# Substitutions in a nanobody against ribosome-binding factor A

The target is ribosome-binding factor A from Planctomycetaceae.

Target sequence: MSKKPVRRGRSVSKFGDVPRRPDRKTLQLCEQVRHTLEYVLTGELDDDQLRMLYVAKVEPAPDADRLMVTVVPLTKDLRPDPVEVTTRLHANAPRLRAAVAASISRRKVPDLMYRFVETDPAAAEGSSSRGAEAVEEE

Starting nanobody, numbered sequentially rather than by an antibody scheme: QVQLQESGGGLVQAGGSLRLSCAASGSSISGYAVGWYRQAPGKQREFVAISYYGATIYAGSVKGRFTISRDNAKNTVYLQMNSLEPEDTAVYYCNVDRYWVEYWGQGTQVTVSA

Here is the predicted structure of the unmutated complex.
Amino acid sequence: MSKKPVRRGRSVSKFGDVPRRPDRKTLQLCEQVRHTLEYVLTGELDDDQLRMLYVAKVEPAPDADRLMVTVVPLTKDLRPDPVEVTTRLHANAPRLRAAVAASISRRKVPDLMYRFVETDPAAAEGSSSRGAEAVEEE
Amino acid sequence: QVQLQESGGGLVQAGGSLRLSCAASGSSISGYAVGWYRQAPGKQREFVAISYYGATIYAGSVKGRFTISRDNAKNTVYLQMNSLEPEDTAVYYCNVDRYWVEYWGQGTQVTVSA
């Protein structure tokens, strides 16, 4: 099987690309989104799986137009079902995006991707790929 | 640093009620996940109830019978326990947790007689 030639330049795929450093506005957007989602997950949603989560971080993936939302259990003693969490995040994705849209002043509402990590990200360096399964918002 | 002290435990007949209190000092508990856990002799400590912002979460065995609440002005967490059963007999611990950094009380004994 022959490999495709690697093209030099900015159009080269993300293989080996160095991630861009987010600017200050992007980091502020991420924190605003994190805060908003935390309130929605713990309050407005009446969902018995999603209320077991906190939003550990929101980060560009790869920029301010698409953000990765990492959620983890509130405490180490809670064990939300990863399949149920993923399913319920997908089902509520339009409501979550709408809440973000209402809370930010940015013209373009970022797309949100979701990742459930079953352990604290700070304690679980090298988290399993199961916890990296994305829930895409349509 | 948060310090926690539980009170309100005791002996009660099955079907009875108790209210546990957990006084916190050192720091405000607003912004923490606050909770109650219990440990019966020879068993692992298990979660009973957790409160975080607008969310409350209960273990299946206590749902509908126990109610967690907090009074931020008094920096205090409560557990109202109704319709108690002998299987509820345990040492009850107050817990506050932020990003999996936990603080625990010393526990208060609850004994439910048949």

All structures and binding effects here are model predictions, so experiments might show something different.

## 1. Tyr99Arg

How does Tyr99Arg rate as a change to the binder?

Result: Highly beneficial, by prediction. In CDR3, the original tyrosine rests against target Tyr54. Arginine keeps that contact and adds a hydrogen bond to the backbone of target Ala56. Its long side chain, tipped with hydrogen-bond donors, seems to suit the site well enough to outweigh the nearby positive charge of target Arg34. This mutant becomes the current lead.

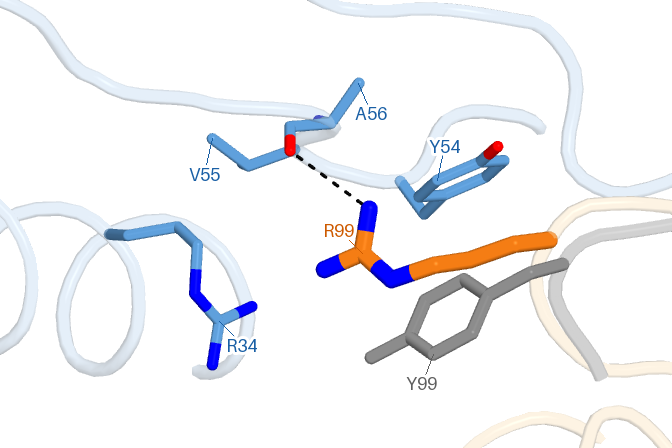
Tyr99Arg, with the old side chain in gray, the new one in orange, and target Arg34, Tyr54 and Ala56 in blue. Dashes in these pictures mark polar contacts in a single prediction; the text follows the consensus of the predictions, so the two can differ.

## 2. Tyr52Asn

Is the Tyr52Asn mutant expected to keep, gain or lose binding?

Result: It is expected to lose a great deal. Tyr52 in CDR2 hydrogen-bonds to target Glu38 and lies against Glu38, Thr42, Tyr54 and Leu74. Asparagine is probably too small to cover the surface that the ring spans, although the mutant cannot be placed reliably on the target. Tyr52 stays.

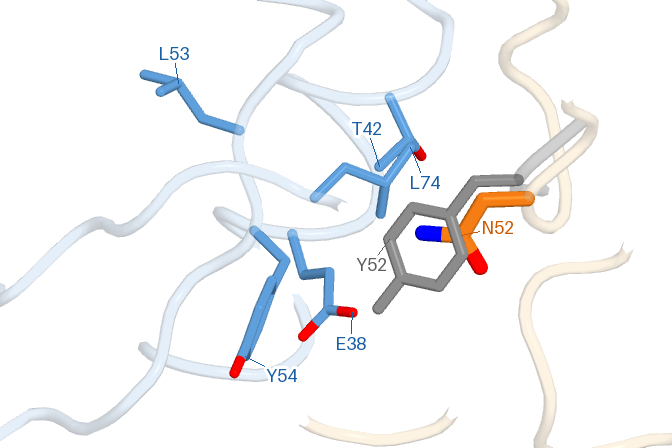
Tyr52Asn beside target Glu38, Thr42, Tyr54 and Leu74.

## 3. Asp97Asn

In which direction does binding move with Asp97Asn?

Result: Predicted binding stays about flat. Asp97 in CDR3 touches target Thr75. The similarly sized asparagine instead hydrogen-bonds to the backbone of target Leu74, while binder Ile50 picks up contact with Thr75. The exchange appears even, suggesting that the negative charge is dispensable. The current lead keeps Asp97.

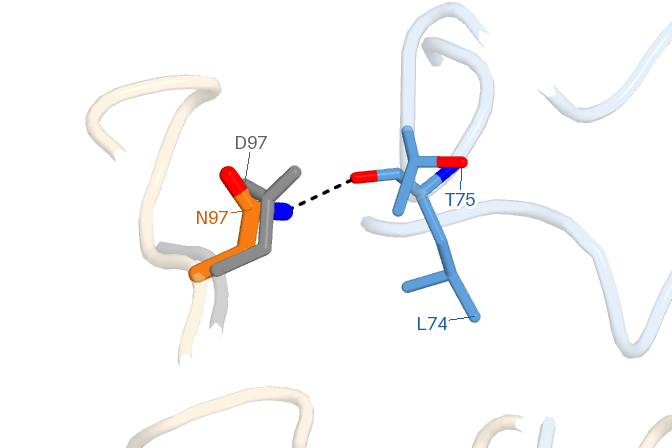
Asp97Asn with target Leu74 and Thr75.

## 4. Ile57Leu

Does Ile57Leu make the binder stickier to the target?

Result: No, it is modelled as less sticky. Either side chain at this CDR2 position meets target Arg51, Met52 and Leu78. Elsewhere, binder Glu102 gains packing against target Lys76, but framework Phe47 parts from target Leu78. Moving the side chain's branch point may disturb the hydrophobic fit around that leucine. Ile57 is retained.

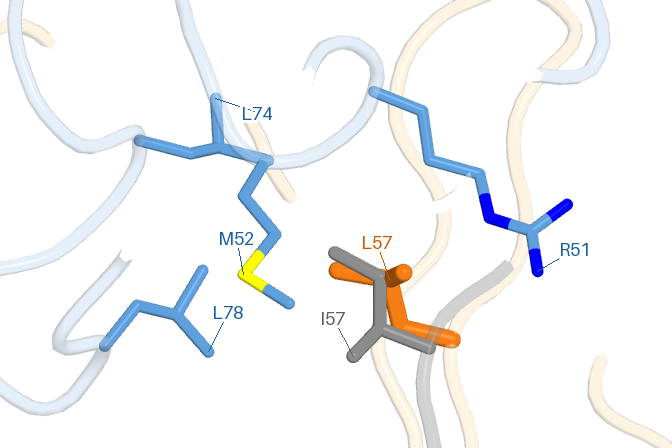
Ile57Leu among target Arg51, Met52, Leu74 and Leu78.

## 5. Gly54Asn/Glu102Trp

Is Gly54Asn/Glu102Trp worth making?

Result: Probably not; binding is predicted to fall sharply. Gly54 in CDR2 only grazes target Thr42. Glu102 in CDR3 forms a salt bridge with target Lys76, though it also lies near the negative Asp77. Tryptophan cannot make that bridge and adds bulk, but with no dependable model of the complex and both substitutions made together, the blame cannot be assigned. Neither is kept.

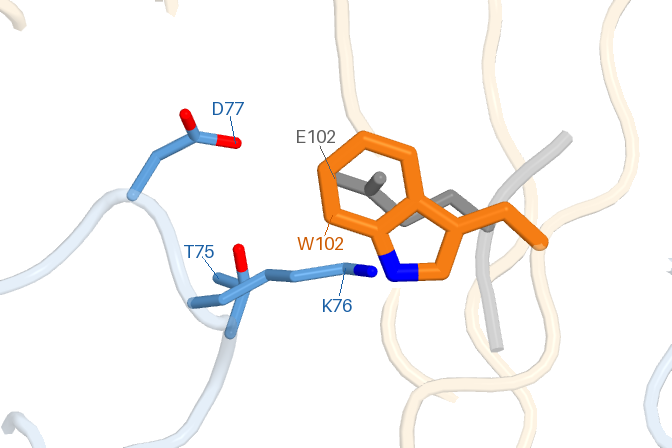
Glu102Trp near target Thr75, Lys76 and Asp77.

## 6. Gly54Ala/Asp97Gly

How would you rate the effect of Gly54Ala/Asp97Gly on binding?

Result: Harmful, according to the prediction. Ala54 settles against target Thr42 and hydrogen-bonds to it through the binder's backbone, and binder Tyr53 reaches target Tyr39. However, Gly97 gives up the contact with target Thr75. Binder Ile50 and Ala55 also lose target Leu78 and Arg51, respectively, and the Glu102 salt bridge breaks. Glycine may loosen CDR3, but neither substitution is tested alone. Both are set aside.

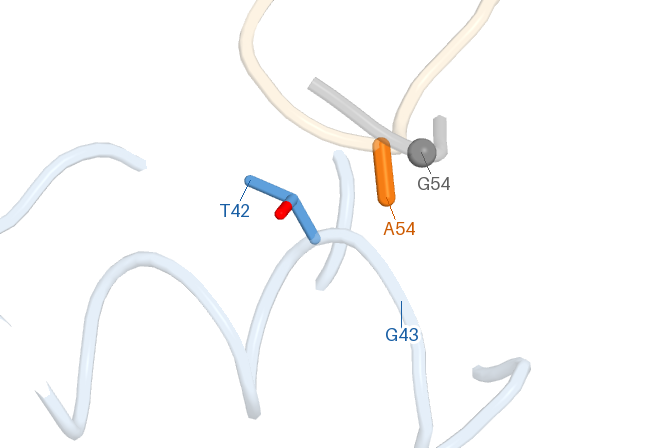
Gly54Ala next to target Thr42 and Gly43.

## 7. Arg99Ser

Should we expect the Arg99Ser mutant to keep, gain or lose binding?

Result: It is predicted to lose binding. Serine hydrogen-bonds to target Tyr54 and avoids the like charge of target Arg34, but it lacks arginine's packing against Tyr54 and its bond to the target's Ala56 backbone. Reach seems to matter more here than relief from repulsion. Arg99 remains.

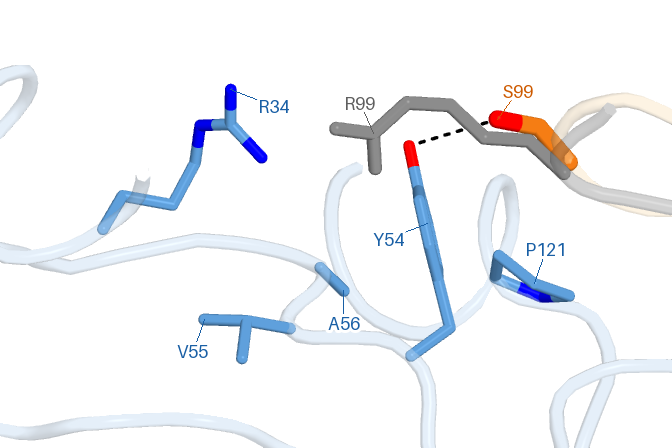
Arg99Ser with target Arg34, Tyr54, Val55 and Ala56.

## 8. Ala55Arg

Which way does Ala55Arg shift binding?

Result: Steeply downward, in the prediction. Ala55 in CDR2 sits against target Thr42 and Arg51 and shares a backbone-to-backbone hydrogen bond with Thr42. Arginine still touches both and bonds to the backbones of target Arg51 and Leu53. Yet the Thr42 bond disappears, as does the one between binder Arg99 and target Ala56. The larger side chain plausibly nudges the binder out of position, which its new bonds cannot make up for. Ala55 stays.

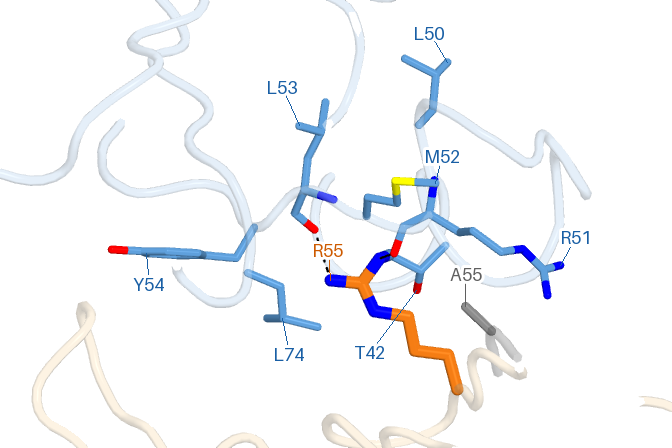
Ala55Arg among target Thr42, Arg51, Met52 and Leu53.

## 9. Arg99Asp/Trp100Tyr

Is the binder stickier with Arg99Asp/Trp100Tyr?

Result: No, it is computed to be far less sticky. In the current lead, Arg99 engages target Tyr54 and Ala56. Its CDR3 neighbor Trp100 bonds to the backbone of target Pro73 and lies against Pro73, Thr75, Lys76 and Thr119. The mutant has no trustworthy bound arrangement. Both smaller replacements could sacrifice contacts, but their effects cannot be separated. Neither carries forward.

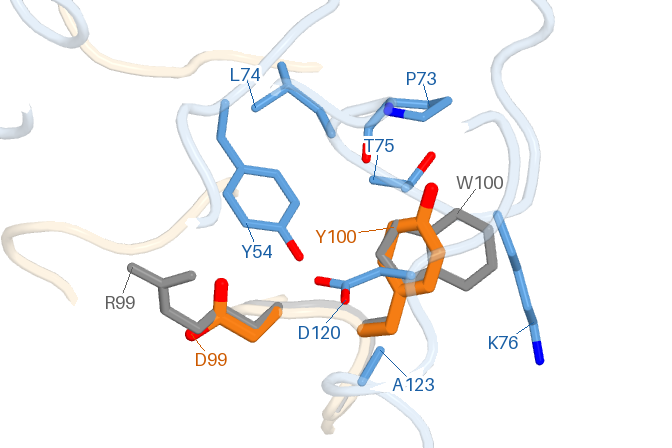
Arg99Asp/Trp100Tyr laid onto the earlier design's pose, with target Tyr54, Pro73, Thr75 and Lys76.

## 10. Ile57Leu/Val101Glu

Would Ile57Leu/Val101Glu be worthwhile?

Result: Probably not; a large drop in binding is predicted. Leu57 keeps target Arg51 and Met52, but both it and binder Phe47 lose target Leu78. Position 101 in CDR3 makes no lasting target contact as valine or glutamate. Ile57Leu alone does less harm, so Val101Glu probably adds to the loss, for reasons the contacts leave unclear. The current lead is unchanged.

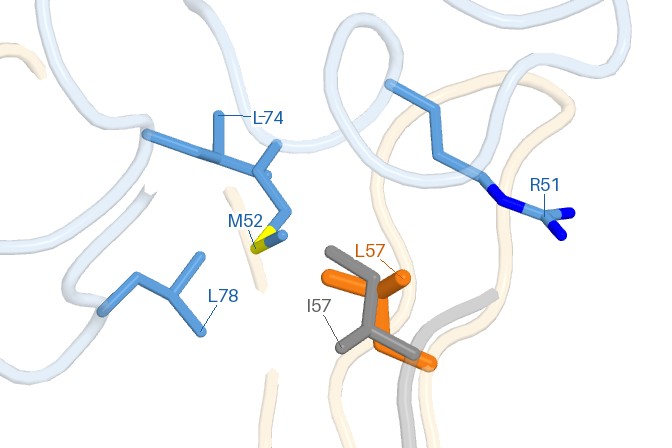
Ile57Leu with target Arg51, Met52, Leu74 and Leu78.

## 11. Gly54Leu

How does Gly54Leu rate for binding?

Result: It is predicted to be beneficial. Where glycine only brushes target Thr42, leucine lies against Tyr39, Thr42 and Gly43, and its backbone hydrogen-bonds to Thr42. Binder Tyr53 also gains contact with target Tyr39. Covering this helical surface with a hydrophobic side chain apparently outweighs the loss of contact between binder Phe47 and target Leu78. This mutant becomes the current lead.

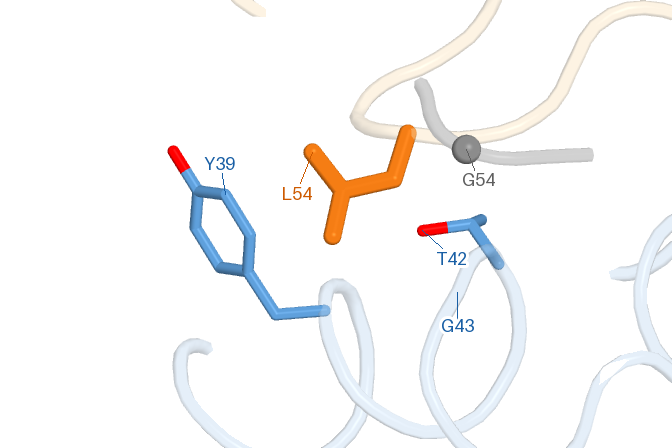
Gly54Leu beside target Tyr39, Thr42 and Gly43.

## 12. Tyr53Leu/Thr56Arg

Is Tyr53Leu/Thr56Arg likely to keep, gain or lose binding?

Result: It is expected to gain binding. Both positions lie in CDR2. Leucine meets target Glu38, Tyr39 and Thr42 just as tyrosine does, and position 56 only skims target Arg51 before and after. Binder Phe47 regains target Leu78, which may help, but the contacts do not reveal which substitution is responsible. Both join the current lead.

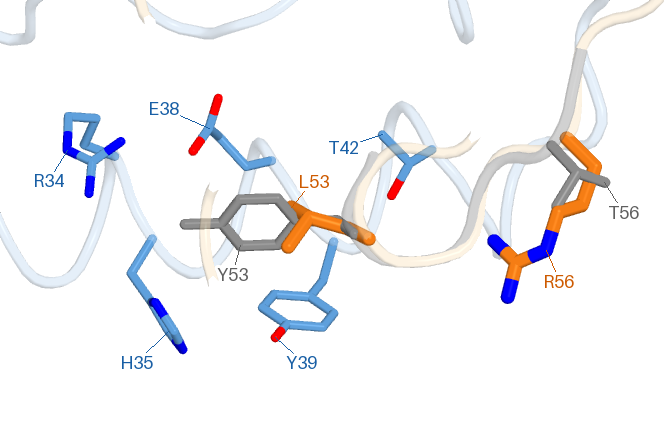
Tyr53Leu/Thr56Arg with target Arg34, His35, Glu38, Tyr39 and Thr42.

## 13. Leu54Asn/Arg99Gln

In which direction does Leu54Asn/Arg99Gln move binding?

Result: Predicted binding moves downward. The polar Asn54 makes only glancing contact with target Tyr39, Thr42 and Gly43, and the backbone hydrogen bond to Thr42 is gone. Gln99 still rests on target Tyr54 but neither touches nor bonds to Ala56. Binder Trp100 also loses target Val72. Less like-charge crowding near target Arg34 and Lys76 apparently fails to compensate. Either substitution could contribute, and neither is kept.

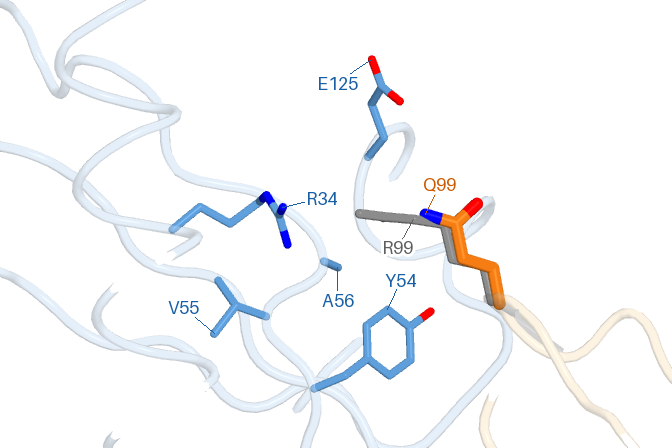
Arg99Gln near target Arg34, Tyr54, Ala56 and Glu125.

## 14. Leu53Ala

Does Leu53Ala make the binder stickier?

Result: No, it is predicted to be less sticky. Binder Leu53 spans target Glu38, Tyr39 and Thr42, whereas alanine reaches only Thr42. Binder Arg99 also stops packing against target Ala56. Since tyrosine and leucine both cover this stretch of helix, a methyl group seems too small for it. Leu53 stays.

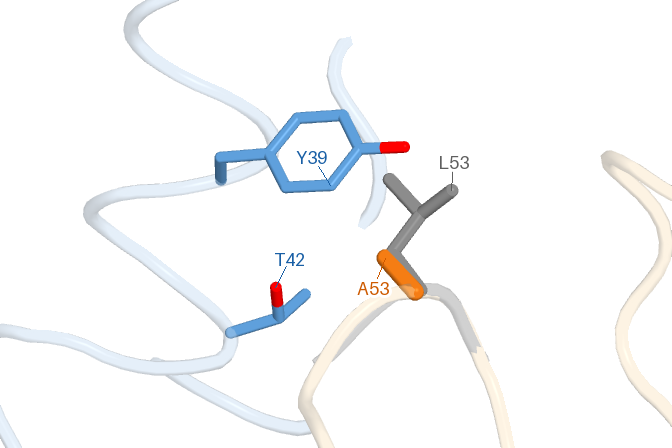
Leu53Ala, with the old binder laid onto the new pose, beside target Tyr39 and Thr42.

## 15. Tyr52Asp

Is Tyr52Asp worth adopting?

Result: Probably not; binding is predicted to fall steeply. The substitution removes the side chain that bonds to target Glu38 and also touches Thr42, Tyr54 and Leu74, and no reliable complex emerges. Aspartate might be repelled by Glu38, but neutral asparagine also fares very badly, so losing the large aromatic side chain is the likelier shared cause. Tyr52 is retained.

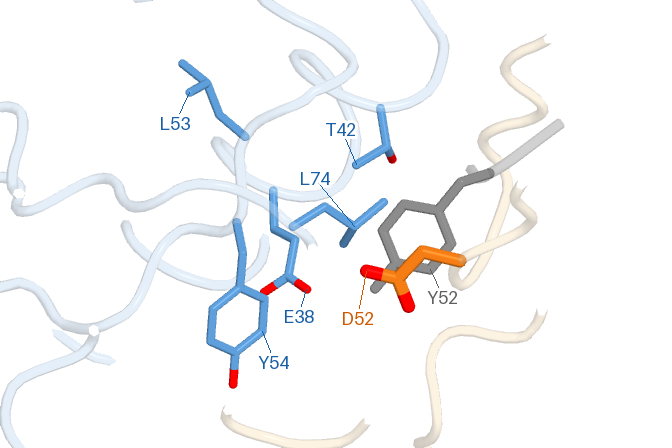
Tyr52Asp among target Glu38, Thr42, Tyr54 and Leu74.

## The best design

The highest-ranked design is mutant 12, which carries Tyr53Leu/Gly54Leu/Thr56Arg/Tyr99Arg relative to the start. It is predicted to bind far better than the starting nanobody, and its interface is modelled with confidence.

Final sequence: QVQLQESGGGLVQAGGSLRLSCAASGSSISGYAVGWYRQAPGKQREFVAISYLLARIYAGSVKGRFTISRDNAKNTVYLQMNSLEPEDTAVYYCNVDRRWVEYWGQGTQVTVSA

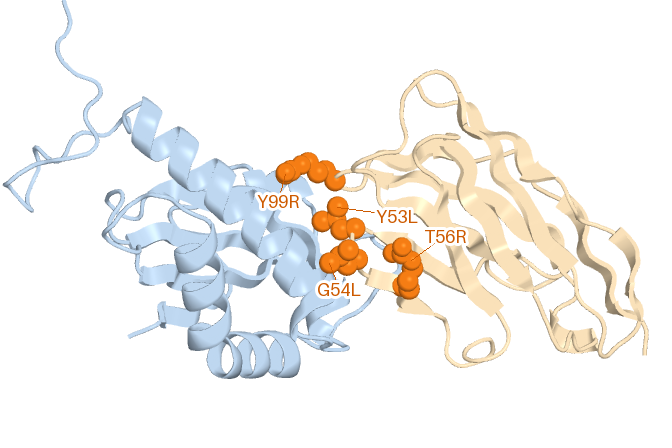
The whole final complex, with the target in pale blue, the binder in pale orange, and the side chains that differ from the start as orange spheres.

## What this target wants from a binder

In CDR2, the predictions favor close coverage of the target helix bearing Glu38, Tyr39 and Thr42. That means tyrosine at binder position 52 for packing and hydrogen bonding, and sizeable hydrophobic side chains such as leucine at 53 and 54. A small alanine at 55 preserves the backbone bond to target Thr42. Isoleucine is preferred to leucine at 57, where it joins framework Phe47 and Ile50 around target Leu78. Binder Arg56 appears in the best design, but its own contribution is unknown.

In CDR3, the predictions favor arginine at 99, which lies along target Tyr54 and reaches the Ala56 backbone, while position 97 accepts aspartate or asparagine. The best design also keeps Trp100 against the target's Pro73 to Lys76 stretch and Glu102 paired with Lys76, though both are changed only in double mutants. Framework Tyr37 hydrogen-bonds to target Asp77 and is never varied.

The predictions argue against small replacements at binder positions 52, 53 and 99, and against a bulky arginine at 55. With less certainty, they also disfavor asparagine at 54, glycine at 97 and glutamate at 101.